Designing a minibinder for an SRPBCC family protein

The surface this helical minibinder covers, on an SRPBCC family protein from Mycobacteriales, spans a strand, neighbouring loops and the start of a helix. It mixes nonpolar side chains with charged ones.

Target sequence: MGTINVGAELPAAPRDVFDVLRTPATWPHWFTIHDRFVDLPPARLDAGSRMNAKVTLLDISLHVAWEVKSCTESASLTIAGSGPVGVGCEFTYTLTPAESGTMISAEGTFGGPMVRGSLNRALEKNGTIQLTRSLGLLGELAAAVDGRAVGVPES

Starting binder, 79 residues: SEEEEDELAIRLMAEVDVPQLRAVVRTIARELGLDRLFRDFLRGGRRGFAELERALPREDRASYRAYVRERRAELRRAR

The two are predicted to dock like this:
Amino acid sequence: MGTINVGAELPAAPRDVFDVLRTPATWPHWFTIHDRFVDLPPARLDAGSRMNAKVTLLDISLHVAWEVKSCTESASLTIAGSGPVGVGCEFTYTLTPAESGTMISAEGTFGGPMVRGSLNRALEKNGTIQLTRSLGLLGELAAAVDGRAVGVPES
Amino acid sequence: SEEEEDELAIRLMAEVDVPQLRAVVRTIARELGLDRLFRDFLRGGRRGFAELERALPREDRASYRAYVRERRAELRRAR
Repeated sequence: MGTINVGAELPAAPRDVFDVLRTPATWPHWFTIHDRFVDLPPARLDAGSRMNAKVTLLDISLHVAWEVKSCTESASLTIAGSGPVGVGCEFTYTLTPAESGTMISAEGTFGGPMVRGSLNRALEKNGTIQLTRSLGLLGELAAAVDGRAVGVPES
Repeated sequence: SEEEEDELAIRLMAEVDVPQLRAVVRTIARELGLDRLFRDFLRGGRRGFAELERALPREDRASYRAYVRERRAELRRAR
């Protein structure tokens, strides 16, 4: 079982960051392991939302079925992923106000029968790098819409 | 037992195509600093094959064995 914990201070208010995070149409622009949605995702994530995607980490590509387990406006999002060969993950994004924006953390686990030893270590290292980069891009995107109406995506 | 867990992992990995298994083994080799042995293995040399498997930690060998098994099956189908 692998574990990833990352955090960042983002230059946008929690509401603006959360609006991007909960909008699947934005994911190709900030979630760096995301390749594409396989079917039409919801316009906006809520608890129970489901969507199917392809993701790539270290040239390993997987079909992931995402399910939102909980969603608290501007505060947290917990999402679980299921993939082939018993691969699974669960991640919680937590947002709190900070002096110049938002403190966000992303914490989660992943695993599967083959996810052990050196593969697990490599996935933790690169996953940490990718998620850290993703949070930075999330913040940039959220800050770019700050002076305009939030809710770039439509249903 | 470890042997039963390894065989389960190998069977589950058979559902993954050969390019994906190669990416998994390459990732393991890079993490361990075994890039030269991995390249020798890809060229089909018996020395590289034996040395790569011997160099892998116990917990990494199932992924390697799955790749070898599926690669051999692929070559048989191509002939």

However plausible they seem, all structures and binding effects here are computed, not measured. Each candidate makes substitutions in the best design so far. Residues belong to the binder unless marked as the target's.

1. Problem: V16 grazes target V85, A23 touches target D59 and I60, and E31 forms a salt bridge with target K125. What does V16→E + A23→V + E31→R do? Solution: It is predicted to weaken binding greatly, and no reliable complex emerges. Arginine may repel target K125, though any of the three substitutions could be responsible.

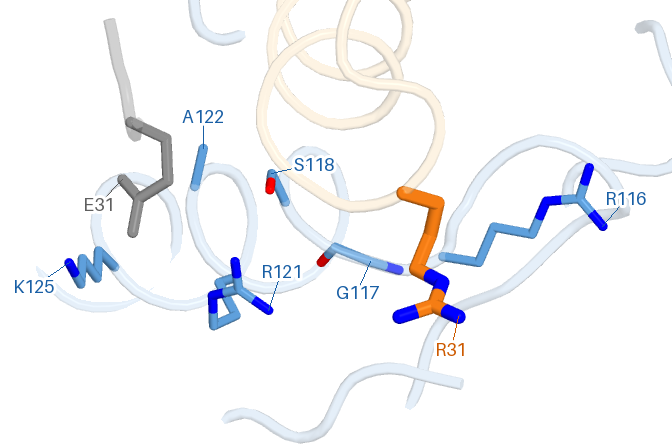
E31→R is superimposed near target S118, A122 and K125, with the old side chain gray, the new orange and the target blue. In every panel, a dashed line is a polar contact in that particular model; some don't hold up in repeat predictions, and the text doesn't count them.

2. Problem: S63 brushes target M114, while E53 and Y64 make no steady contact. How does E53→F + S63→T + Y64→L fare? Solution: It is expected to help, and all three are kept. T63 hydrogen-bonds to the backbone of target M114 and R116 and rests against target M114 and L119. A66 and E74 also gain contacts. Threonine's methyl group may add packing while orienting its hydroxyl, but its contribution is not isolated.

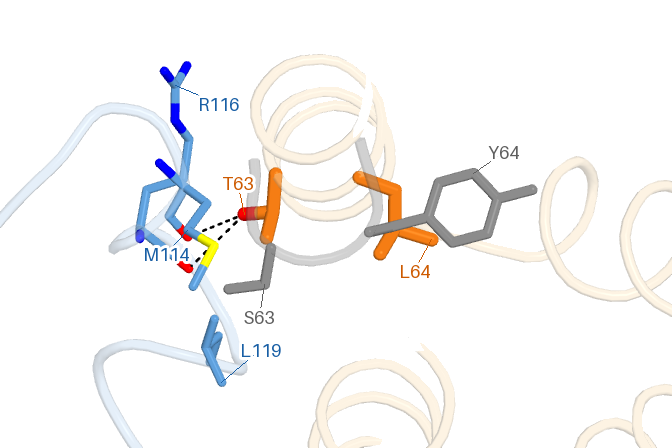
S63→T and Y64→L are superimposed near target M114, R116 and L119.

3. Problem: A23 meets target D59 and I60, I28 touches target L119, and E59 hydrogen-bonds to the backbone of target G117. What follows from A23→K + I28→T + E59→Y? Solution: The predicted effect is strongly negative. The binder cannot be placed with confidence, perhaps because lysine and tyrosine crowd the interface while threonine offers less nonpolar surface.

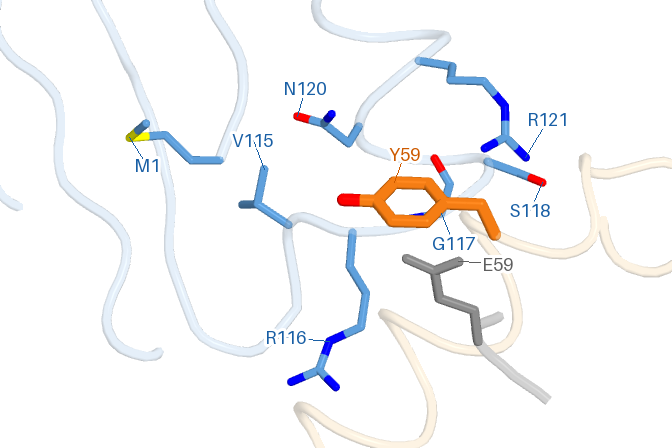
E59→Y is superimposed near target R116, G117 and S118.

4. Problem: E59 lies against target R116 and G117, D60 hydrogen-bonds to target S118, and Y67 covers target V85 and M114. What about E59→N + D60→S + Y67→L? Solution: This is expected to hurt badly, leaving no dependable pose. Serine may be too short to replace aspartate's bonds to both backbone and side chain.

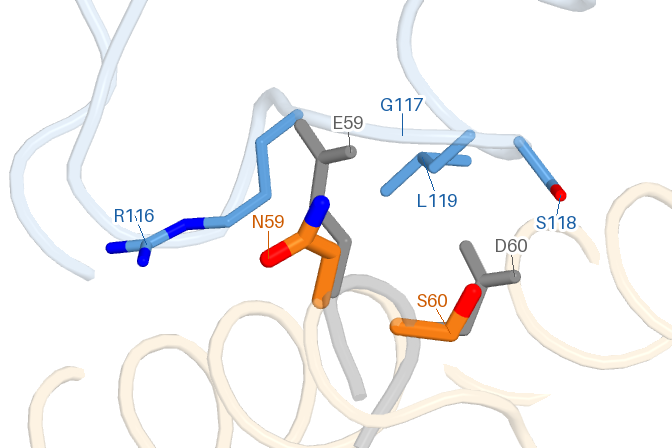
D60→S and E59→N are superimposed near target R116, G117 and S118.

5. Problem: Q20 hydrogen-bonds to the backbone of target S61, T27 touches target L119, and E31 pairs with target K125. How does Q20→K + T27→F + E31→Q compare? Solution: It is predicted to bind far more weakly, with no convincing placement. Disrupted polar contacts and a crowded phenylalanine ring are possible causes.

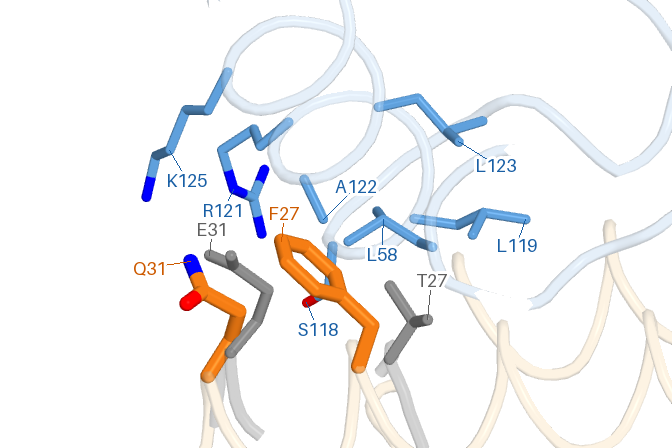
T27→F and E31→Q are superimposed near target L119, A122 and K125.

6. Problem: E15 has no steady partner, R26 pairs with target D59, and E70 touches target V85 and P113. What does E15→G + R26→V + E70→M do? Solution: The predicted effect is negative. M70 reaches target L62, P84 and M114, but the R26 salt bridge and some contacts elsewhere disappear. Those losses, or glycine loosening its helix, may outweigh the new packing.

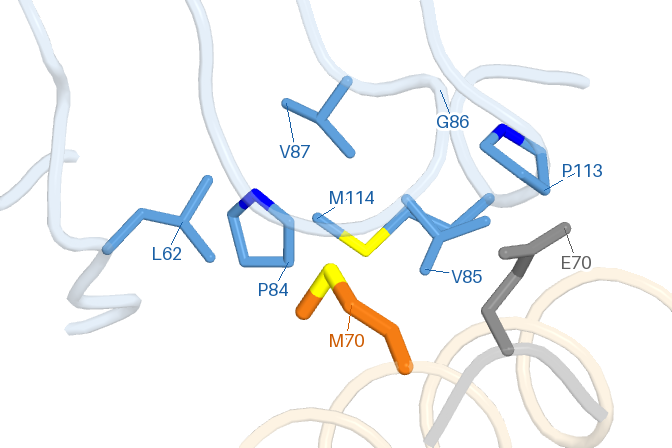
E70→M appears with target L62, P84, V85 and M114.

7. Problem: T27 touches target L119, and E31 meets target S118, A122 and K125. What comes of T27→V + E31→I? Solution: The pair is predicted to weaken binding. V27 finds target I60 and L62, and I31 adds target L58 and L119, but the bridge to target K125 goes, as do contacts from Q20, A23 and V24. The new packing may pull this helix out of position.

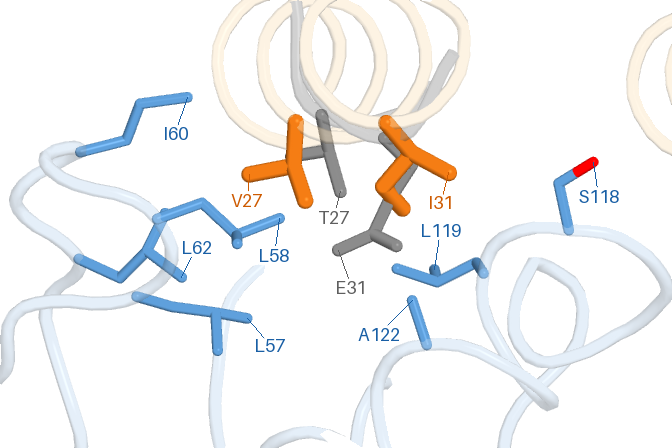
E31→I and T27→V are superimposed near target L58, I60, L62 and L119.

8. Problem: M13 has no steady contact, and E70 rests on target V85 and P113. How does M13→Y + E70→L fare? Solution: It is predicted to bind much more tightly, and both substitutions carry forward. L70 keeps the same partners, Y13 finds none, and E59 gains a salt bridge with target R116. Leucine probably suits this nonpolar patch because it avoids burying a charge, although Y13 may contribute indirectly.

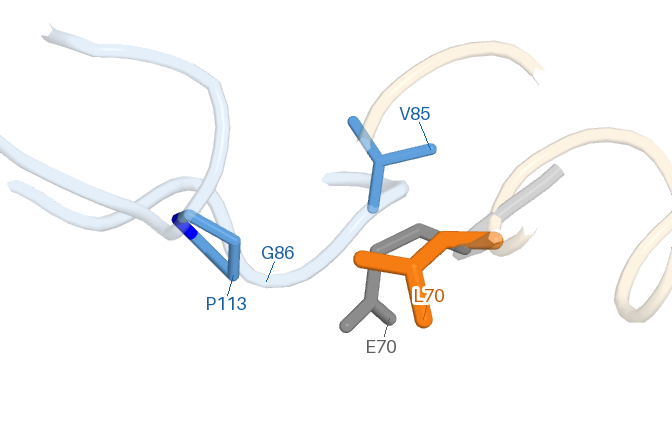
E70→L appears with target V85, G86 and P113.

9. Problem: V24 touches target I60 and M114, Y67 covers target V85 and M114, and R71 meets target V85. What about V24→A + Y67→T + R71→M? Solution: It is expected to hurt greatly. A24 and T67 only skim the target, and M71 loses contact. The smaller side chains at 24 and 67 probably leave the interface underfilled.

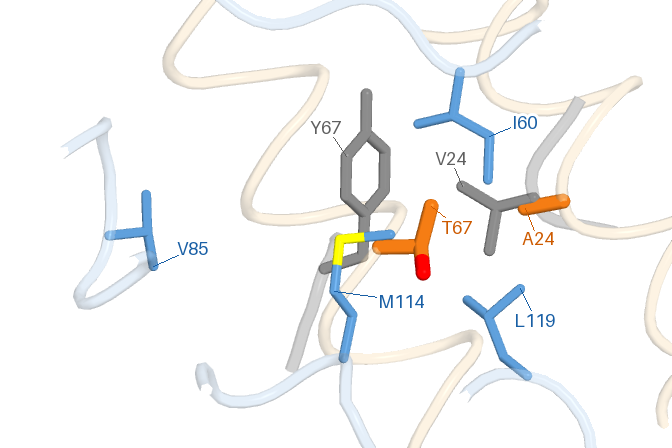
V24→A and Y67→T appear with target I60, V85, M114 and L119.

10. Problem: E59 pairs with target R116, A66 touches target P113 and M114, and R71 meets target V85. What does E59→L + A66→L + R71→Q do? Solution: The candidate is predicted to bind more weakly. L59 lies against target R116 and G117, L66 adds target V85, and Q71 has no steady partner. Extra packing apparently fails to repay the lost salt bridge and arginine contact.

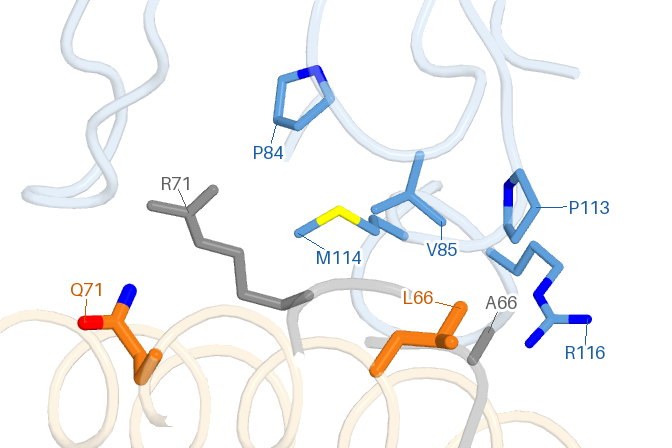
A66→L and R71→Q appear with target V85, P113 and M114.

11. Problem: V18, in a loop, has no steady contact, V24 touches target I60 and M114, and L32 grazes target S118. How does V18→S + V24→I + L32→Q compare? Solution: It is predicted to strengthen binding, and all three stay. I24 keeps the same partners, and Q32 hydrogen-bonds to target S118. Fuller packing, the new bond or both could explain the gain.

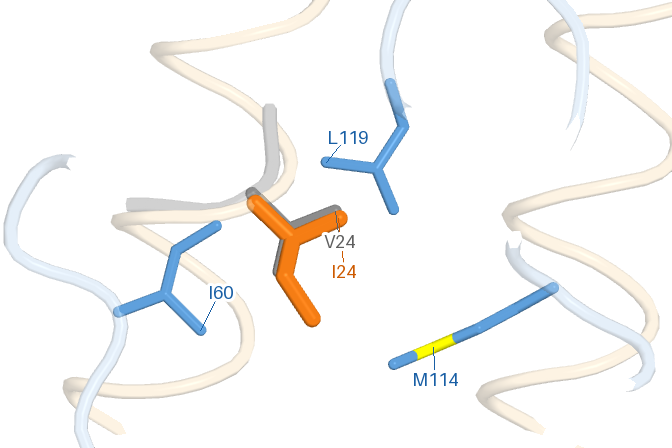
V24→I appears with target I60, M114 and L119.

12. Problem: I28 touches target S118, T63 bonds to the backbone of target M114 and R116, and Y67 covers target V85 and M114. What follows from I28→P + T63→V + Y67→L? Solution: The predicted effect is sharply negative, with no trustworthy pose. Valine lacks threonine's hydroxyl and proline tends to break helices, so either might undo the fit.

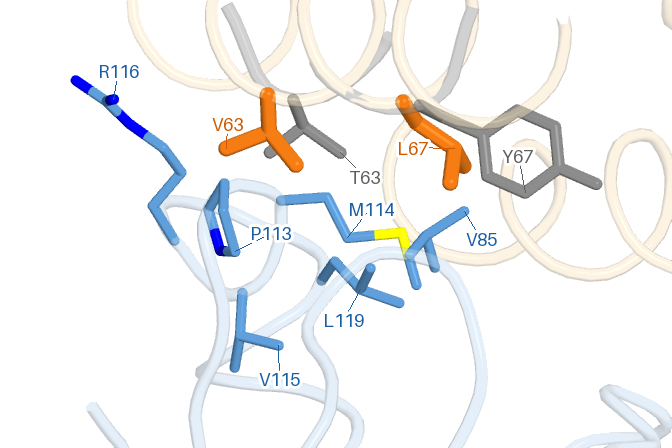
T63→V and Y67→L are superimposed near target V85, M114 and R116.

13. Problem: E31 touches target S118 and A122, R71 meets target V85, and E74 hydrogen-bonds to that valine's backbone. What about E31→W + R71→Y + E74→L? Solution: This combination is expected to hurt. W31 extends to target R121 and K125, but Y71 and L74 make no steady contact. Releasing that end of the interface probably costs more than tryptophan adds.

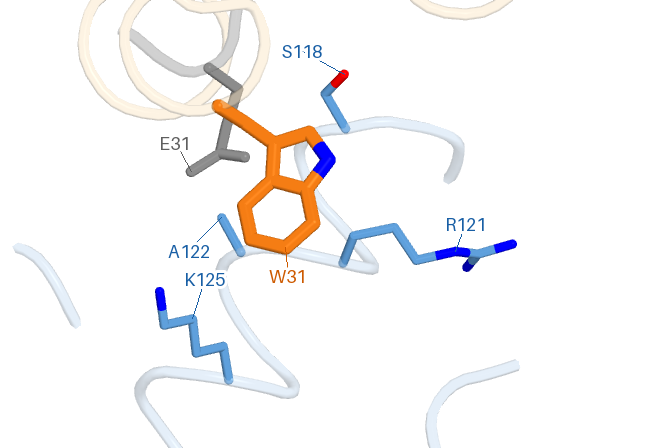
E31→W appears with target S118, R121, A122 and K125.

14. Problem: T27 touches target L119, while I28 and D60 meet target S118. What does T27→F + I28→K + D60→N do? Solution: It is predicted to weaken binding severely, and no reliable arrangement is found. Added bulk, a buried lysine or the loss of aspartate's charge could each be responsible.

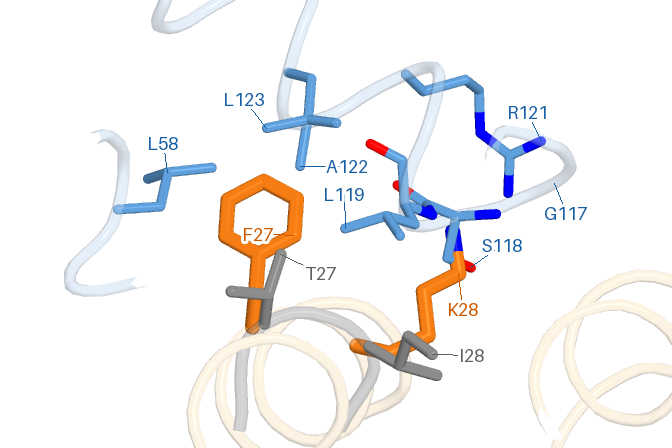
T27→F and I28→K are superimposed near target S118, L119 and A122.

15. Problem: I28 and D60 meet target S118, and E74 engages target P84 and V85. How does I28→L + D60→T + E74→L fare? Solution: It is predicted to bind much more weakly. Its placement is uncertain, but disturbing hydrogen bonds at two separate sites is a plausible cause.

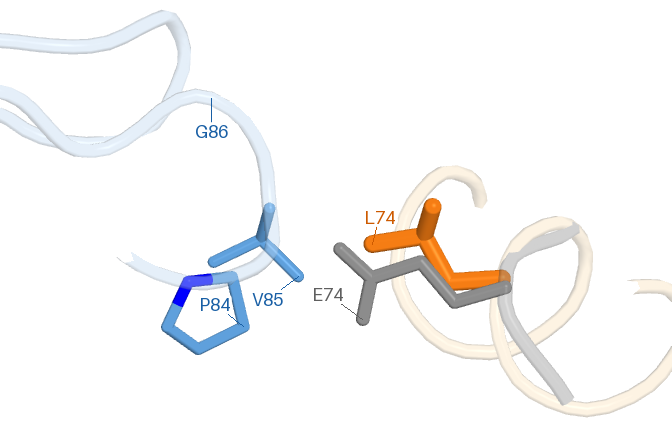
E74→L is superimposed near target P84, V85 and G86.

16. Problem: I28 touches target S118, and E59 pairs with target R116. What comes of I28→V + E59→D? Solution: Predicted binding is essentially unchanged, and neither is kept. V28 touches target S118 and L119, while the new aspartate only brushes target R116 and G117. The salt bridge may be dispensable, or the two effects may cancel.

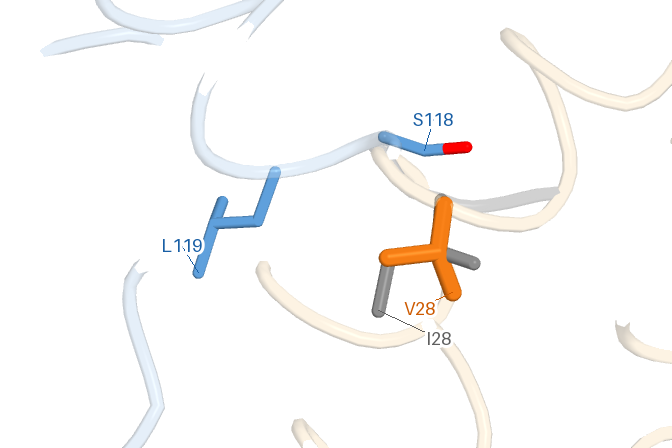
I28→V appears with target S118 and L119.

17. Problem: E59 pairs with target R116, while Y67 and L70 together cover target V85, P113 and M114. What does E59→D + Y67→E + L70→E do? Solution: The predicted effect is negative. Aspartate keeps the salt bridge, but E67 retains only target M114 and E70 only target V85. Two charges on a nonpolar patch are the likely problem.

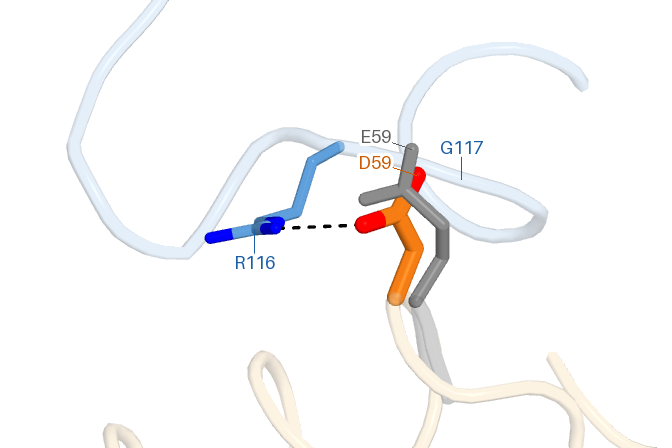
E59→D appears with target R116 and G117.

The best design overall is candidate 11, predicted to bind far more tightly than the start. It carries M13→Y + V18→S + V24→I + L32→Q + E53→F + S63→T + Y64→L + E70→L.

Final sequence: SEEEEDELAIRLYAEVDSPQLRAIVRTIAREQGLDRLFRDFLRGGRRGFAELFRALPREDRATLRAYVRLRRAELRRAR

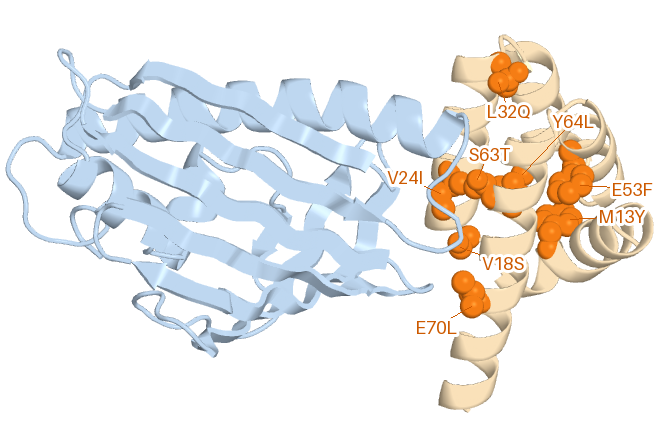
The final complex shows the target in pale blue and the binder in pale orange, with side chains changed from the start as orange spheres.

The predictions favor two binder helices that cover the target's nonpolar residues: I24 on target I60 and M114, the large Y67 ring on target V85 and M114, and an aliphatic L70 on target V85 and P113. They also favor well-placed hydrogen bonds, from the T63 hydroxyl to the backbone of target M114 and R116, from D60 and Q32 to target S118, and from Q20 and E74 to the backbone of target S61 and V85, respectively. At the edges, they favor keeping R26 opposite target D59, along with E31 and R71.

They disfavor shrinking positions 24 and 67, placing charge at 67 and 70, replacing D60, putting a bulky ring at 27, and trading polar contacts for extra nonpolar bulk. Because the substitutions come in groups, each preference for a single position remains an inference.